# A helical minibinder against a Bacteroides DUF4406 protein

A tryptophan in a loop near the target's C terminus marks one end of this site. From there the surface runs across hydrophobic strands to the end of a helix. The target is a DUF4406 domain-containing protein from Bacteroides, and the binder is a 66-residue design with three helices. All structures and binding effects described here were computed, not observed.

Target sequence: MKVYIAGKITGLPYEEVKEKFTWASEQIRKLGFTPISPINKDLPYDADWHEHMVQDINLLLGCEAIYLQMDWENSKGARIEQYIAKEMGMLIIYQLPFSAWTKEEKHEPKKKT

Starting binder: NEEEEEELKEALEILEEIAEEMISSGSGPESRQSYVMEALEEAKKFKNPELVSSIFFNYLILLINQ

Predicted complex (target, then binder):
């Protein structure tokens, strides 16, 4: 199953963008799926936003699922991608904040019987 | 609403069973994929499958990183 990774890119430092998309890619791969990341494309730095958007939509339409990172609502491109994914009947996965529920699980692992 | 909360509790019970089997099997990505797909198929049976699928996927990510 190919999973497209969506999230905010424009307006963030490159290192931050690379880090969060790489983390998401690694999680998707660890679950046994194929991550498709828009940050690995061969567009020039000065490529128009529309040129990026066209290529990103092409990548999205080749996938069976979309993984929407927590900042997706702050990204016009990611909101467009979410709409397309819903209209196409793709599997929609929203990233959820782990800190609210995961901190307790990390400090008390399920080794109790 | 109360009916959605009850369904979500049932969904989490199913998820916990699948997750325990996935972790206890000690399997790699290929075996994890089958458990994750099983969870995602169960999620389709609920009134809010996008929410349930998202919960399942994120929970399973958490577990494989422990």
């Amino acid at each position: 199953m190919k999973v497209y990774i969506a999230g905010k890119i424009t307006g963030l430092p490159y290192e931050e963008v690379k880090e969060k998309f790489t983390w998401a890619s690694e999680q998707i791969r660890k679950l046994g799926f194929t991550p498709i990341s828009p940050i690995n494309k061969d567009l020039p730095y000065d490529a128009d936003w529309h040129e990026h958007m066209v290529q990103d939509i092409n990548l999205l339409l080749g996938c069976e699922a979309i993984y929407l990172q927590m900042d997706w609502e702050n990204s016009k491109g990611a909101r467009i991608e979410q709409y397309i994914a819903k209209e196409m009947g793709m599997l929609i996965i929203y990233q959820l904040p782990f800190s609210a529920w995961t901190k307790e699980e990390k400090h008390e692992p399920k080794k109790k019987t | 609403n109360e009916e959605e909360e009850e369904e979500l509790k049932e969904a989490l019970e199913i998820l916990e069973e699948i997750a325990e089997e996935m972790i206890s099997s000690g399997s790699g990505p290929e075996s994890r994929q089958s458990y994750v797909m099983e969870a995602l198929e169960e999620a389709k049976k609920f009134k809010n499958p996008e929410l349930v699928s998202s919960i399942f996927f994120n929970y399973l990510i958490l577990l494989i990183n422990q």

Substitutions always refer to the binder. Each variant was built on and compared with the reference, meaning the best design up to that point.

## The turn at the end of the target helix

The first variant was P29L+Q33I+E50G+I64Y. Binder P29 grazed target residues 29 to 32, and Q33 made a backbone-to-backbone hydrogen bond with target L31. E50 formed a salt bridge with target K86, while I64 lay against target K30 and L31. The variant ranked far worse. The pose shifted, and both the backbone bond and the salt bridge disappeared. Losing these anchors probably mattered, though no single substitution could be blamed.

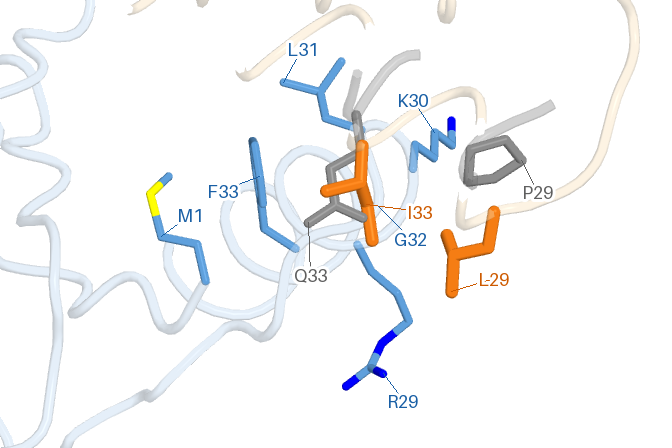
Q33I and P29L near target L31, G32 and F33, with old side chains in gray, new ones in orange and target residues in blue. Only one of the repeated predictions is pictured each time, with dashes for its possible hydrogen bonds; the discussion ignores those that don't recur across predictions.

Q33R alone changed the glutamine that bonded to target L31 and rested on target G32 and F33. It outperformed the starting design in silico and became the reference. Arginine kept the same contacts, so they did not explain the gain.

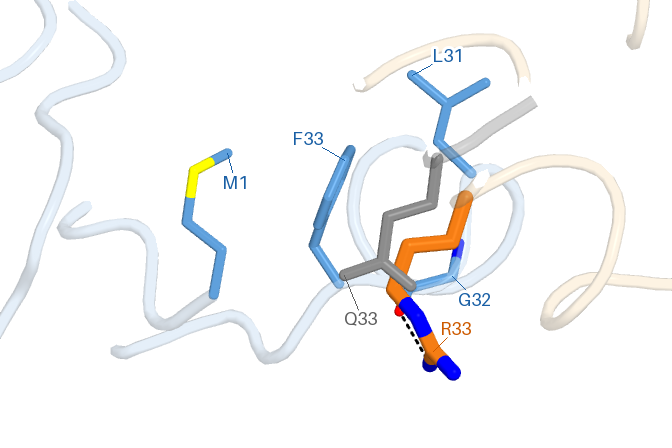
Q33R beside target M1, L31, G32 and F33.

## The tryptophan loop and the opposite rim

L62S shortened a helix 3 leucine that touched target F98 and W101. The ranking was essentially unchanged, and the reference stayed. Serine only brushed F98, and binder I55 lost contact with W101, which suggested that these hydrophobic contacts contributed little.

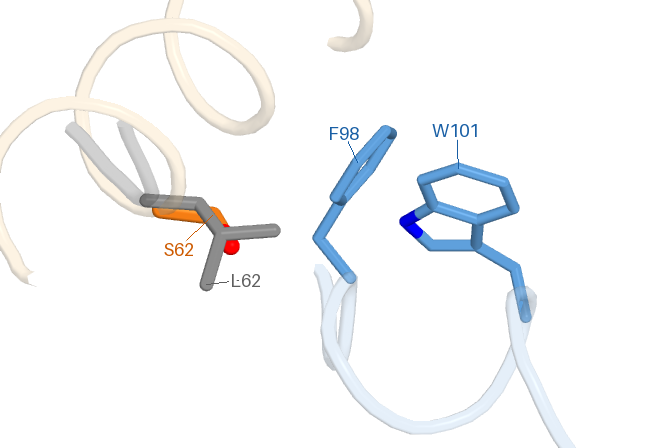
L62S with target F98 and W101.

In S24A+R32A+S34E+K45G, only R32 had steady contacts to begin with: it hydrogen-bonded to the backbone of target K30 and leaned on target L31. This combination was inferior by the score. Alanine retained the L31 contact but had no side-chain donor for the bond. That loss was a plausible cause, as was placing a flexible glycine in helix 2.

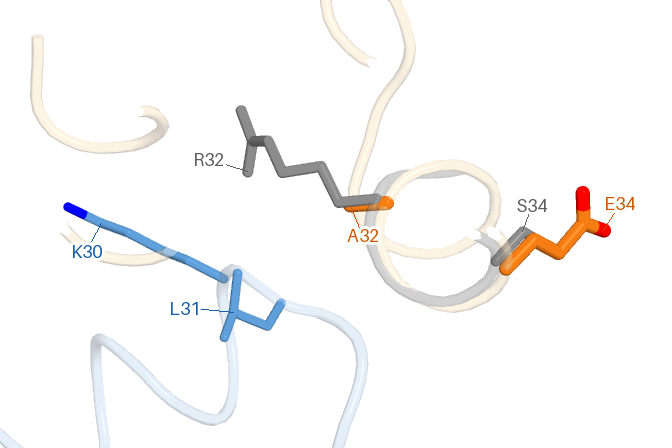
R32A and S34E, shown with target K30 and L31.

E38R+I64V paired a charge reversal in helix 2, at a position with no steady target contact, with a trim of the isoleucine against target K30 and L31. The pair ranked better, and both substitutions were carried forward. Valine kept both contacts, R38 made none, and binder L62 lost touch with target W101. The contacts offered no clear reason, and neither substitution was tested alone.

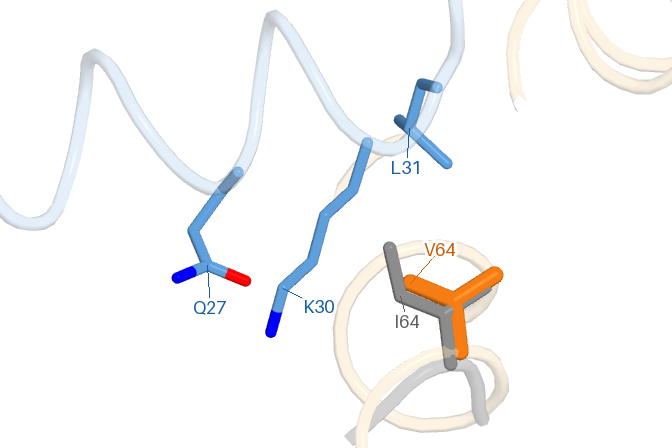
I64V next to target Q27, K30 and L31.

Next came G26S+L51E+Y59F+L62Q. In the current reference, L62 touched target F98, and the other three had no steady partner. The change was computed to be strongly unfavorable. F59 and Q62 both reached target W101, but the pose moved. Binder I18 and M22 met target F33, while R33 lost its backbone bond to target L31. The added tryptophan contacts apparently could not make up for the displacement.

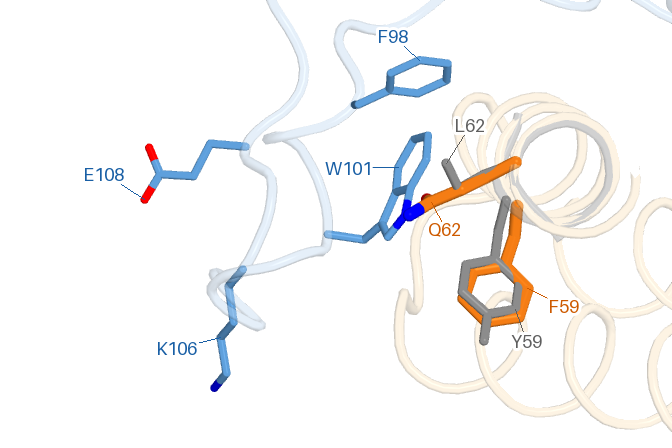
L62Q and Y59F near target F98 and W101.

Y59G removed a tyrosine that touched target W101 in the starting design but no longer did so steadily. The variant scored about level with the reference and was not kept. Glycine made only a glancing contact with W101, and the ring appeared dispensable.

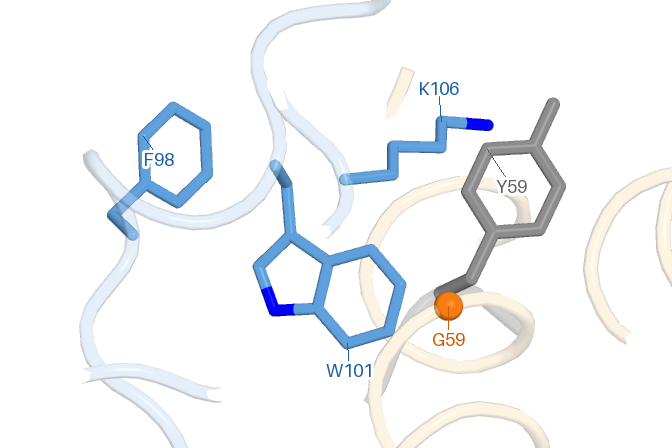
Y59G with target F98, W101 and K106.

## Helix 3 across the strands

L8F+R33K+S54A+F57E changed one residue with no steady target contact, L8, and three at the interface. R33 held target L31 through its backbone, and S54 hydrogen-bonded to the backbone of target Y94. F57 sat among target I28, L31, F33, Y67 and I93. The variant underperformed by a wide margin, and no reliable binding arrangement was predicted. Putting a carboxylate into that hydrophobic pocket was the likeliest cause, although S54A also removed a hydroxyl and neither was isolated.

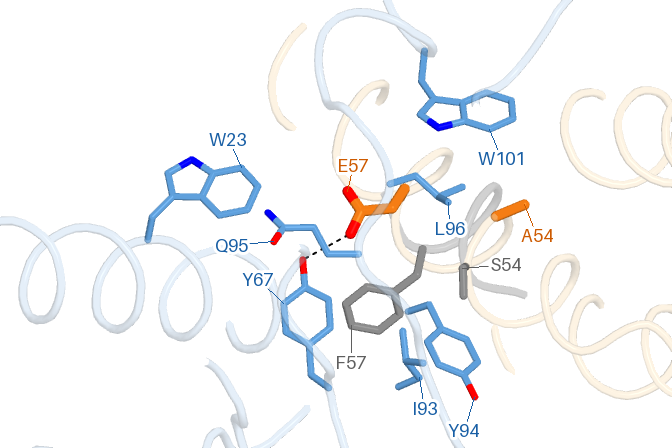
F57E and S54A, shown with target Y67, I93, Y94 and L96.

L62S was tried again, now that the leucine touched only target F98. The score again showed no real difference, and the reference stood. Serine maintained the F98 contact, consistent with little need for bulk here.

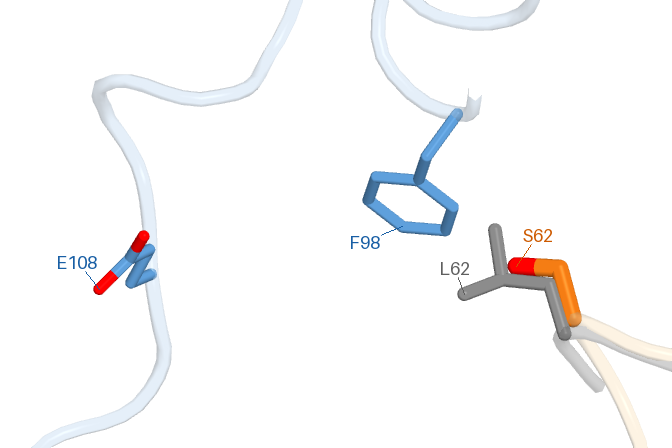
L62S with target F98 and E108.

S53I+N58M replaced a serine that skimmed target L91, I92 and I93, and an asparagine that hydrogen-bonded to the backbone of target Y94 and L96. It ranked worse. I53 settled against target L91 and M58 extended to target F98 and W101, but both asparagine bonds were gone, as was one from binder E50 to target Y94. Exposed backbone groups need polar partners, and extra hydrophobic contact was probably a poor exchange.

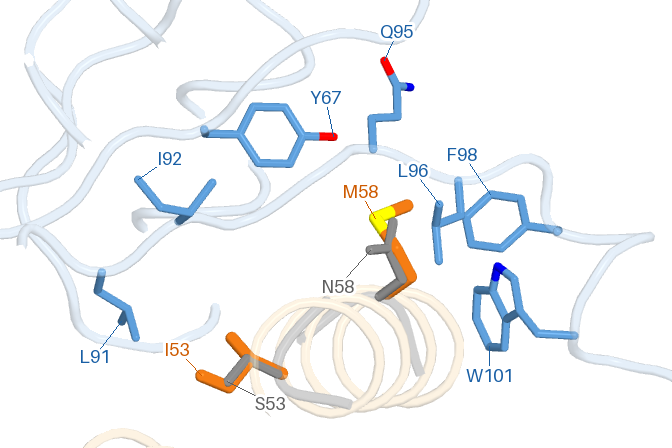
N58M and S53I near target L91, Q95, L96, F98 and W101.

In L8Y+L40F+L60M+I61E, L8 had no steady partner, L40 rested on target L91, and L60 lightly touched target L31. I61 lay against target W23, Q27 and L31. The variant was far inferior by the score. F40 added target I93 and M60 met L31 more fully. E61 hydrogen-bonded to target Y67 but lost W23 and L31. A charge in this largely nonpolar patch may have cost more than the bond returned, though the other substitutions could have contributed.

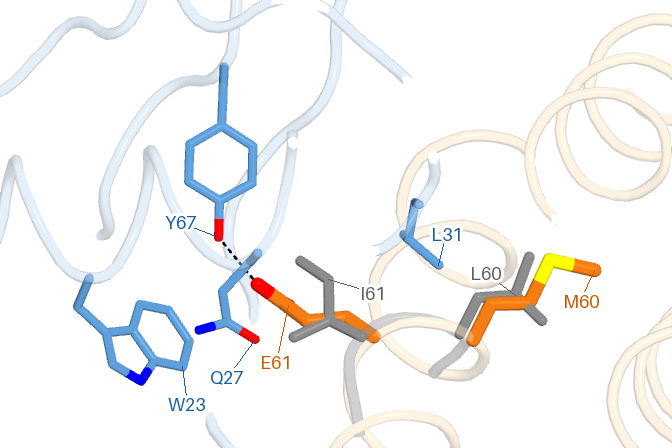
I61E and L60M with target W23, Q27, L31 and Y67.

## The flanks and the strand edge

L12F enlarged a helix 1 leucine that just reached target W101. Its computed effect was neutral, and it was left out. The phenylalanine made fuller contact with W101, but binder E4 came close to target E108, and repulsion between them may have offset any gain.

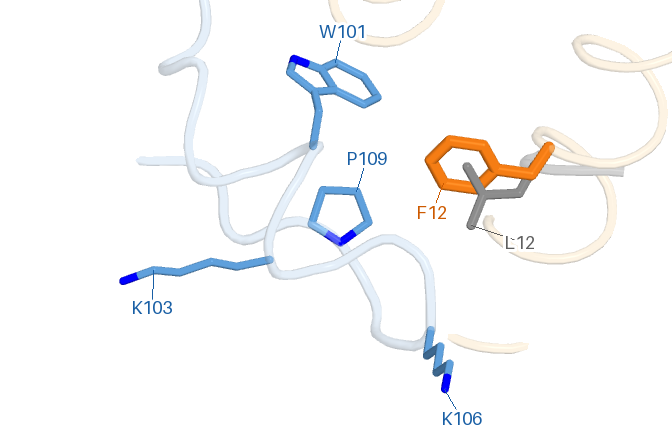
L12F near target W101, K103 and K106.

P49A+Y59G+L60F+L62S altered helix 3. P49 and Y59 had no steady contacts, L60 grazed target L31, and L62 touched target F98. This variant was superior by the score, and all four substitutions entered the reference. F60 lay against L31, while binder I61 lost that contact. S62 now hydrogen-bonded to the backbone of target S99 and W101, and binder L63 reached W101.

Y59G and L62S had each been neutral alone, so the gain presumably came from P49A, L60F or the combination. The serine's bonds had not appeared in either single-substitution variant and seemed to depend on its surroundings.

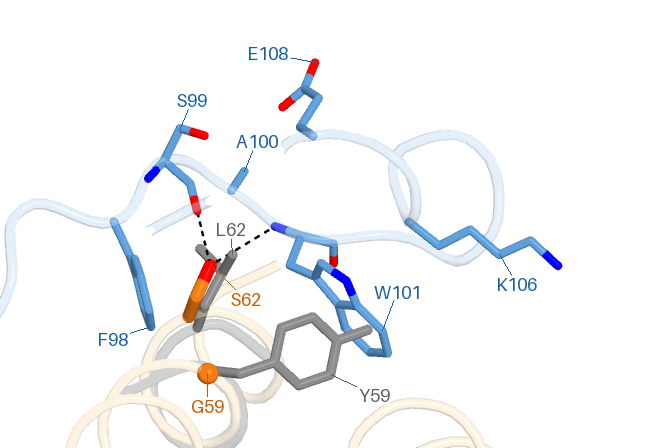
L62S and Y59G beside target F98, S99, A100 and W101.

L12F+R32I changed a leucine now without steady contacts and the arginine bonded to the backbone of target K30. The ranking hardly moved, and neither was adopted. F12 touched target E104, and I32 kept contact with target L31 while giving up the bond. Binder I61 regained L31, and M37 lost target M1. The arginine's bond thus looked nonessential, which weakened it as the sole explanation for the earlier R32A variant's decline.

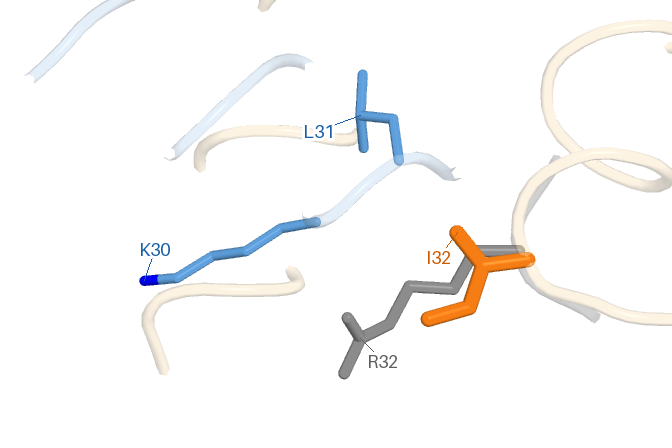
R32I with target K30 and L31.

S54F+Q66M replaced the serine bonded to the backbone of target Y94 and the terminal glutamine, which brushed target A100, W101 and T102. The pair was computed to be highly unfavorable. F54 still touched target Y94 and L96 but lost the bond, and M66 had no steady partner. The pose shifted, breaking the salt bridge from binder E50 to target K86. The ring was probably too large for this close approach to the strand, though S54F was not tested alone.

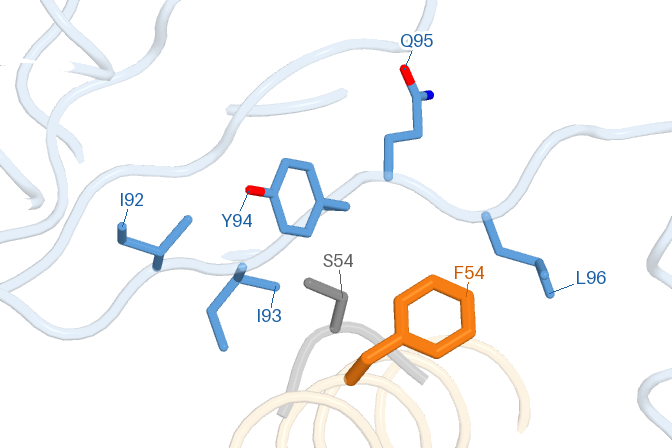
S54F along target I92, I93, Y94, Q95 and L96.

G59F put a ring back where glycine had no steady target contact. It performed about as well as the reference in silico and was not retained. F59 barely reached target W101, binder L63 lost that contact, and I61 gained target Y67. As with Y59G, side-chain size here seemed to matter little.

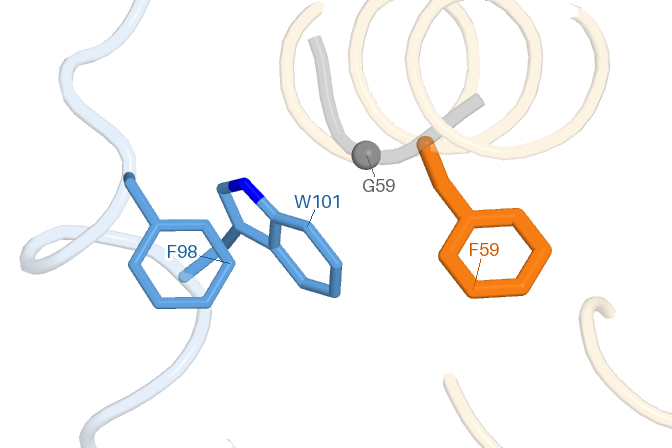
G59F near target F98 and W101.

## The whole interface

The best design carried Q33R, E38R, P49A, Y59G, L60F, L62S and I64V. It ranked far better than the start, and its interface was predicted with confidence. In that model, helix 1 also contributed: binder E16 and A19 touched target W101, and E16 and E20 formed salt bridges with target K106 and K103, respectively.

Final binder: NEEEEEELKEALEILEEIAEEMISSGSGPESRRSYVMRALEEAKKFKNAELVSSIFFNGFISLVNQ

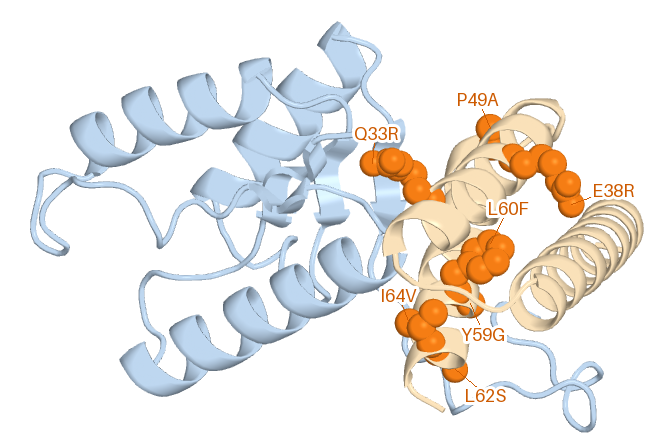
The final complex, with the target in pale blue, the binder in pale orange and side chains that differ from the start as orange spheres.

The predictions favored a hydrophobic center. Binder F57 filled the pocket formed by target I28, L31, F33, Y67 and I93, with I61 against target W23. Nonpolar residues at binder positions 36, 37, 40, 60 and 64 surrounded them, covering target M1, L31, F33 and L91.

Around that center, the favored designs offered polar partners to the target's backbone: a small serine at 54 and an asparagine at 58 for target Y94 and L96, and, in the final combination, a serine at 62 for the loop. Arginine was preferred over glutamine at 33. Binder E50 paired with target K86, and N65 bonded to target Q27 and K30.

On evidence mostly from combined substitutions, the predictions argued against charges at 57 or 61, bulk at 54, and trading the backbone bonds at 54 and 58 for hydrophobic contact. Adding rings at 12 or 59 near the target's tryptophan brought no predicted benefit.